Design review: a minibinder against ribosomal RNA small subunit methyltransferase G

The starting design was a 90-residue helical minibinder that lay with its first and third helices against ribosomal RNA small subunit methyltransferase G from Alphaproteobacteria. All structures and binding outcomes here were estimated by computation, and none has been measured.

Target sequence: MEVSDQIKVFQKLYNVPRETIDQFTEYHKLLIESQEKTNLVGSGTISSIWTRHFSDSAKLTDRIISHKNKHNNSIRVCDVGSGAGFPGLVCFLILLSQTNEVSMTLIESNKKKCEFLARVKKKLMLSVSIINERVEKVEEKYDVILSRAVAPLHNLLKLLLPLSKKYTVFLLPKGKNYQKEIEKAKKLWKFSYKIVKNSYLLDKSGGVTLEIVDLKKK

Starting binder: DEENDEEARREEIEFIRQRLRRLKELVDEEFADAGAEEVKEAKEVLKERIAAAEKMAEDPEKMTDEELDRLRELLIELLVMFAKAEKMQQ

On binder helix 1, N4 and A8 rested on the target strand spanning Y193 to I195, while E7 and E11 formed salt bridges with target K194. Binder F15 and R19 met target L13, with R19 hydrogen bonding to its backbone. On binder helix 3, I76 touched target L201, and L79, F82 and A83 covered the target helix carrying K8, V9, K12 and L13. Binder E86 paired with target K8 and K12, and binder K87 with target S4 and D5.

Each round edited the binder and was compared with the parent, the best design up to that point.

Round 1. G35->K was favored by the calculation and carried forward. Neither glycine nor lysine kept up any contact with the target from this loop position, so the contacts do not explain the gain.

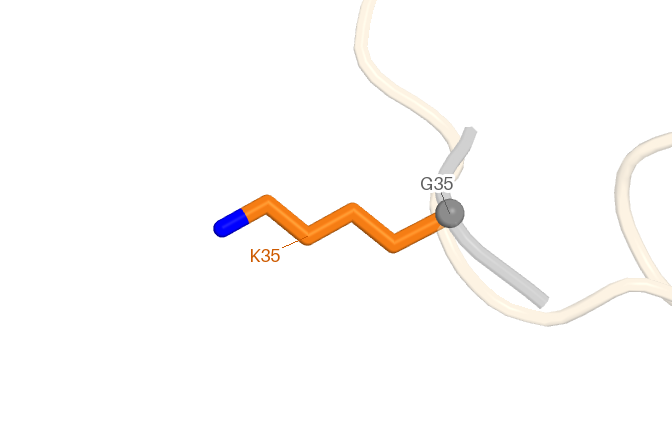
G35->K, with no target residue near enough to draw; in close-ups the old side chain is gray, the new one orange and target residues blue. Throughout, dashed lines are the polar contacts of just the one model drawn; only those that persist from model to model count as bonds in the text.

Round 2. E11->Q + V80->T underperformed in silico and was dropped. In the parent, binder E11 formed salt bridges with target R63 and K194, and binder V80 lay against target M1. The variant could not be placed reliably. Removing the charge or making a nonpolar contact more polar could each have been responsible.

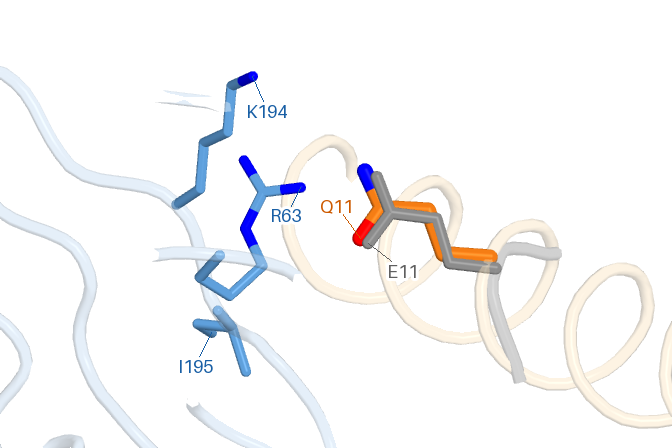
E11->Q beside target R63, K194 and I195.

Round 3. L26->Q + R72->G was predicted to bind more tightly and became the parent. On helix 1, Q26 kept leucine's contact with target K12 and added a hydrogen bond, as an amide can with lysine. On helix 3, R72 had leaned on target L201, whereas glycine only grazed target S199 and Y200. Binder E12 gained a hydrogen bond to the target S199 backbone, F15 reached target Y200 and R22 reached target N15, while N4 and A8 lost their hold around target I195. Neither edit can be credited alone.

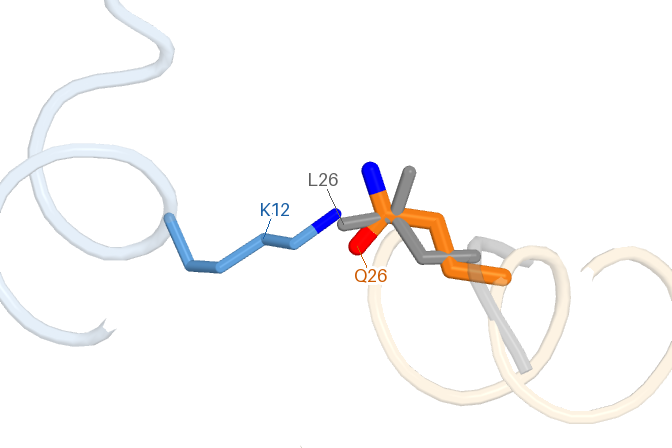
L26->Q beside target K12.

Round 4. E12->L + K84->L was far inferior by the score and was discarded, with no dependable pose. Binder E12 had touched target N198 and hydrogen bonded to S199, including its backbone, which a leucine side chain cannot do. Binder K84 had only brushed target D5. The lost hydrogen bonds are a plausible cause, though the edits were not separated.

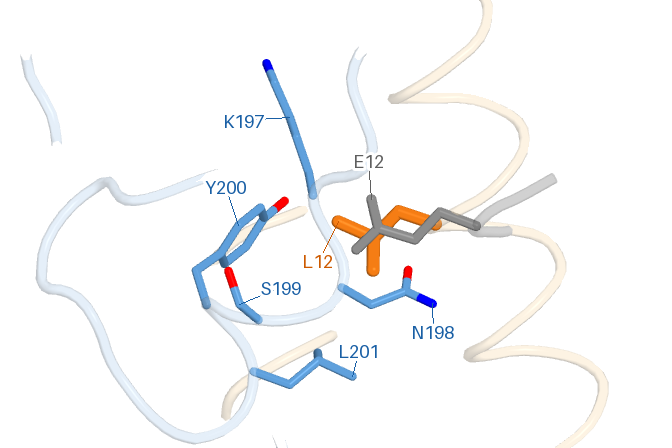
E12->L beside the target loop from K197 to L201.

Round 5. A8->L + F15->I scored about level with the parent, which was retained. Binder A8 had scarcely reached target I195 and V196, while leucine settled against target R63, K194 and V196. Isoleucine at binder position 15 kept target D62 and Y200 but gave up L13. Binder E7 and E11 also gained salt bridges to target K70, and E11 a hydrogen bond to target S66. Gains and losses may have cancelled.

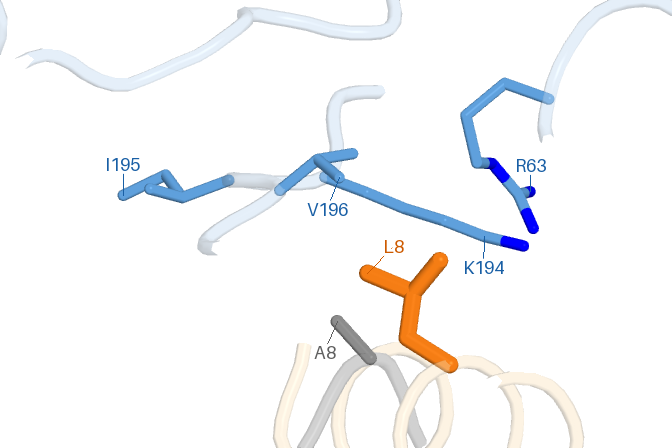
A8->L beside target R63, K194, I195 and V196.

Round 6. G72->Y + I76->W was strongly disfavored by the calculation and rejected. Binder G72 had sat at the edge of target S199 and Y200, and I76 had nestled among target L13, Y200 and L202. No convincing pose emerged for the variant. Large rings a helical turn apart may have crowded the space beside this target loop.

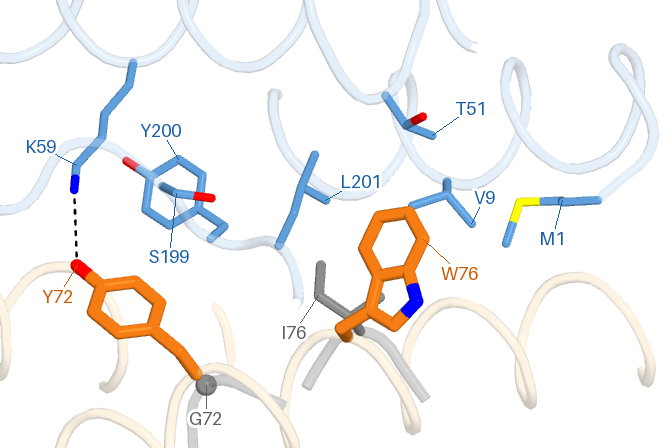
G72->Y + I76->W with target M1, V9, T51, K59, S199, Y200 and L201.

Round 7. F15->R + R22->Q was predicted to bind much more weakly and was not kept. Binder F15 had lain against target L13, D62 and Y200, and R22 against target N15. The variant's placement was uncertain. Putting a charge on a largely hydrophobic patch and shortening the side chain at 22 were both possible causes.

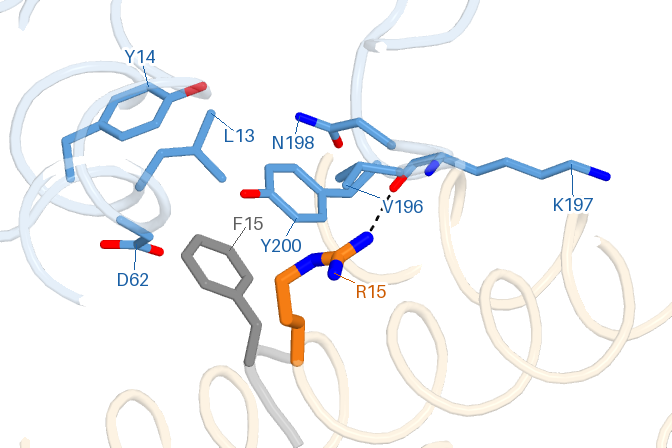
F15->R with target L13, Y14, D62, V196, K197, N198 and Y200.

Round 8. E25->D + K87->E was inferior by the score, so the parent stayed. Binder position 25 had no lasting target contact in either form. Binder K87 had hydrogen bonded to target S4 and formed a salt bridge with D5, and glutamate instead put a negative charge near that aspartate. Repulsion is the likeliest explanation, although binder E12 also lost its bond to the target S199 backbone. Renewed contacts from binder N4, A8 and R19 did not compensate.

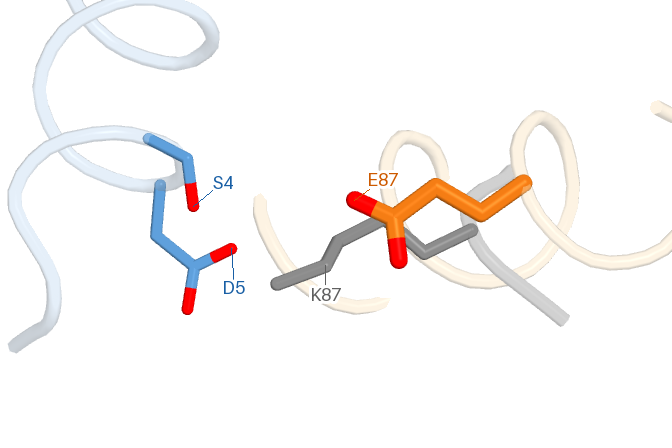
K87->E beside target S4 and D5.

Round 9. R19->N outperformed the parent in silico and replaced it. Asparagine preserved the hydrogen bond to the target L13 backbone and also fitted against that residue, while binder R22 gained a hydrogen bond to the target K12 backbone. The shorter donor probably allowed a closer fit at the end of the target helix, where backbone carbonyls tend to be exposed.

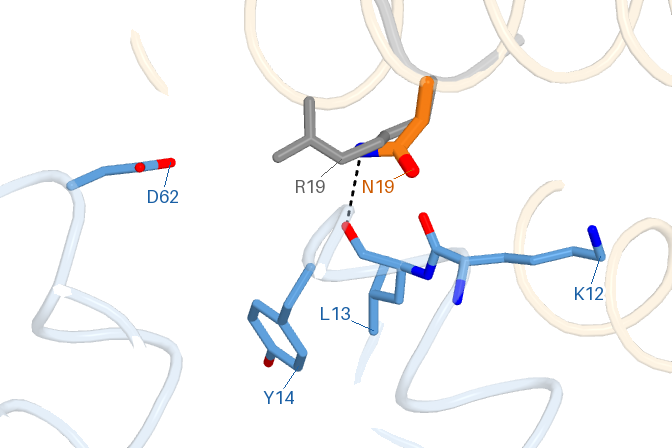
R19->N with target K12, L13, Y14 and D62.

Round 10. R22->A underperformed by a wide margin in silico and was dropped. Alanine could supply neither arginine's hydrogen bond to the target K12 backbone nor its reach to target N15, and the model found no trustworthy pose. This single edit suggests that R22 anchored helix 1, and that its replacement may have contributed in round 7.

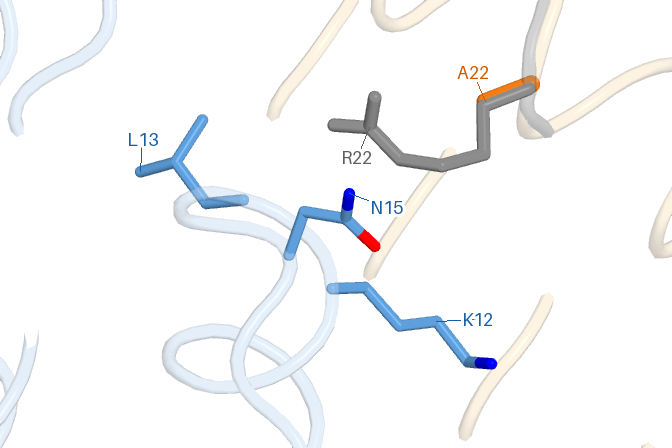
R22->A, laid onto the parent's pose, with target K12, L13 and N15.

Round 11. For F15->W + V80->L, predicted binding was much weaker, and the parent was kept. Binder F15 had been surrounded by target L13, Y14, D62 and Y200, while V80 made only glancing contact with target M1 and V9. The variant had no well-defined placement. Both edits added bulk, which seems harder to accommodate at the more enclosed position 15.

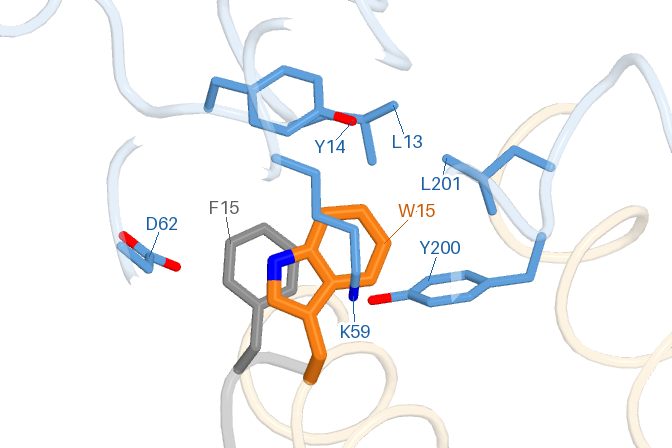
F15->W with target L13, Y14, K59, D62, Y200 and L201.

Round 12. N19->L was disfavored by the calculation and set aside. Leucine still touched target L13 but could not hydrogen bond to its backbone. The pose shifted, bringing binder N4 and A8 onto target I195 while breaking the binder E11 salt bridge to target R63 and the binder E12 bond to the target S199 backbone. Since leucine and asparagine are similar in size, the polar group appears to have mattered.

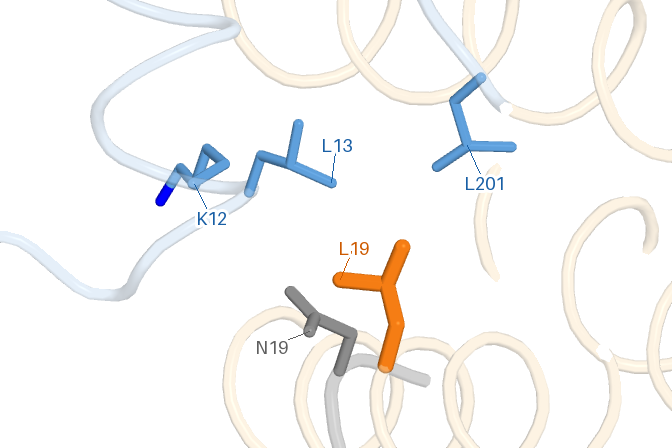
N19->L with target K12, L13 and L201.

Round 13. I76->K was predicted to bind more weakly and was not adopted. Isoleucine had sat against target Y200 and L202, whereas lysine left them for target M1. Binder N19 and Q26 lost their hydrogen bonds to target L13 and K12, despite added salt bridges from binder E11 and E86. A charged side chain was probably a poor match for this hydrophobic patch.

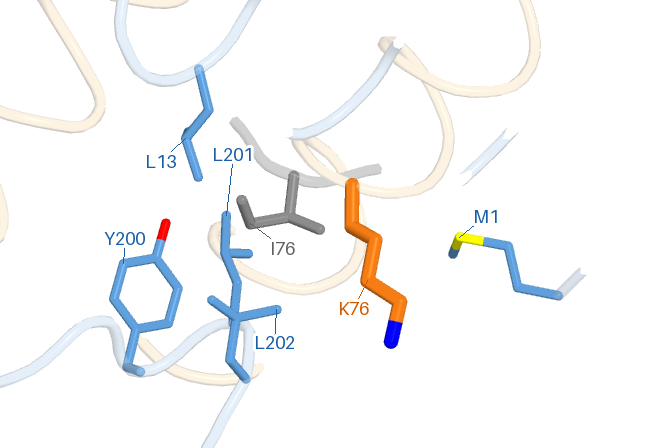
I76->K with target M1, L13, Y200, L201 and L202.

Round 14. D5->L + L79->I was far superior by the score and became the parent. Binder D5 had hovered near target K194 and I195, and leucine made a nonpolar contact with I195. Binder I79 kept target V9, K12 and L13 and added K8. The pose shifted, so that binder N4 and A8 also met target I195 and R22 bonded to the target L13 backbone. Binder N4 left target K194, I76 left target Y200, and K87 lost its salt bridge to target D5. Better packing on both helices may explain the gain, but neither edit was tested alone.

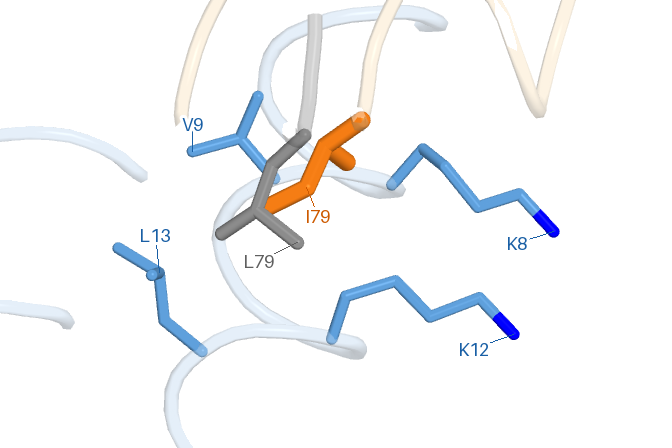
L79->I with target K8, V9, K12 and L13.

Round 15. L68->E + V80->L left predicted binding essentially unchanged, and the parent stood. Binder L68 had been clear of the target, and glutamate formed a salt bridge with target K197. Binder L80 kept valine's contact with target D5 and added V9. These extra contacts brought no evident benefit.

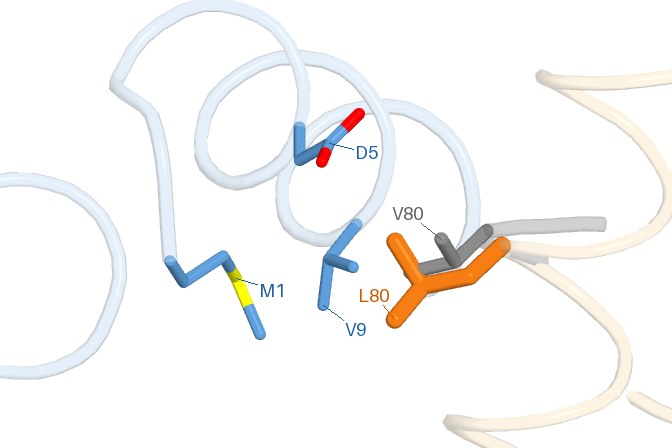
V80->L with target M1, D5 and V9.

Round 16. F15->W + L68->E underperformed in silico and was rejected. Tryptophan kept target L13 and Y14 but exchanged L201 for K59 and S199. Binder E68 again paired with target K197, which binder E12 now touched, while binder E11 lost its salt bridge to target R63. Since E68 had been tolerated in round 15, tryptophan was the likelier cause.

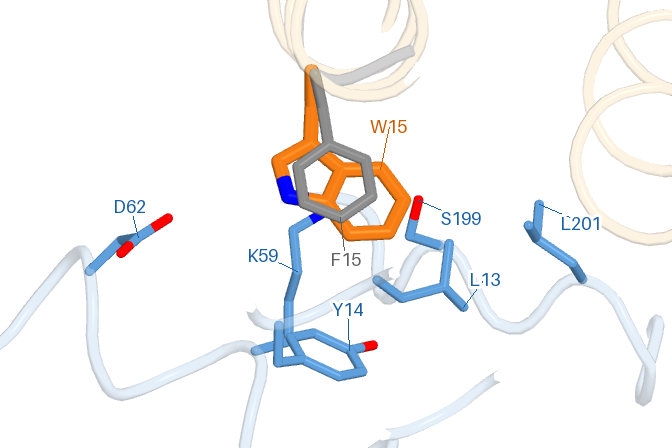
F15->W with target L13, Y14, K59, D62, S199 and L201.

Round 17. F15->W alone was inferior by the score and was not carried forward. The larger ring retained target L13, Y14 and L201 and added Y200, yet the salt bridge from binder E11 to target R63 disappeared again. Tryptophan may have nudged helix 1 out of its preferred position, which would also fit rounds 11 and 16.

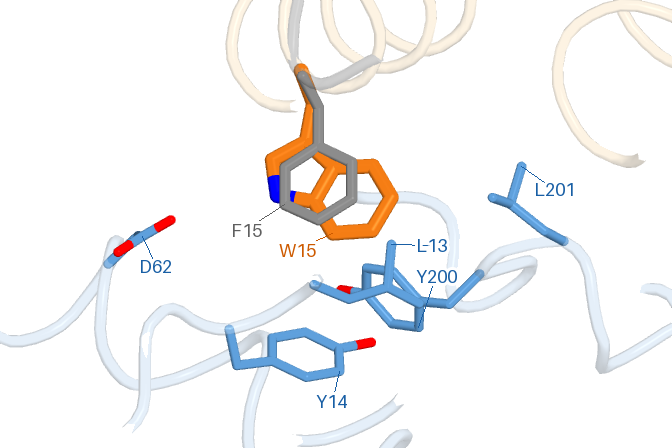
F15->W with target L13, Y14, D62, Y200 and L201.

Round 18. With E73->A, the calculation showed no real preference, and the parent remained. Glutamate on helix 3 had only skimmed target Y200, and alanine made no persistent contact, consistent with a position at the margin of the interface.

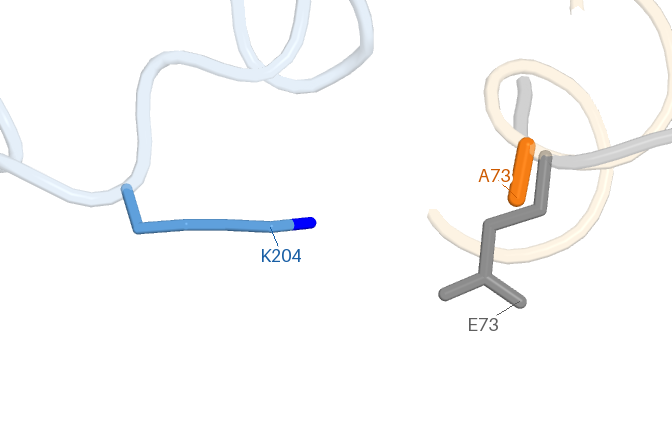
E73->A beside target K204.

The best design overall was the one from round 14, carrying D5->L + R19->N + L26->Q + G35->K + R72->G + L79->I. It was predicted to bind far more tightly than the starting design, and its interface was modelled with confidence.

Final binder: DEENLEEARREEIEFIRQNLRRLKEQVDEEFADAKAEEVKEAKEVLKERIAAAEKMAEDPEKMTDEELDRLGELLIELIVMFAKAEKMQQ

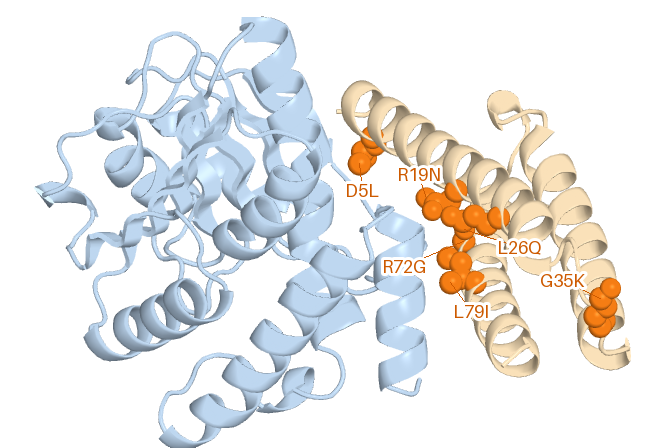
The whole final complex, with the target pale blue, the binder pale orange and side chains that differ from the start as orange spheres.

Against this target, the predictions favor a hydrophobic core of moderately sized side chains around target V9, L13, Y14 and L201, supplied by binder F15, I16, L75, I76 and I79. Beside that core, they favor polar side chains able to reach target K12 and the backbone of K12 and L13. Single edits supported arginine over alanine at binder position 22, and asparagine over arginine or leucine at 19, although N19 showed only packing in the final model. Binder Q26 added a hydrogen bond to target K12.

At the edges, the favored design covered target I195 with binder N4, L5 and A8, and placed binder E11 and E86 opposite target R63 and K8. The support for L5, Q26, G72 and I79 came from paired edits only.

The predictions argue against tryptophan at binder position 15, lysine at 76 and removal of the hydrogen bond donors at 19 or 22. Paired edits also cast doubt on arginine at 15, large rings at 72 and 76, loss of the glutamates at 11 or 12, and an acid at 87 facing target D5. Extra contacts from positions 68 and 80 earned no predicted gain.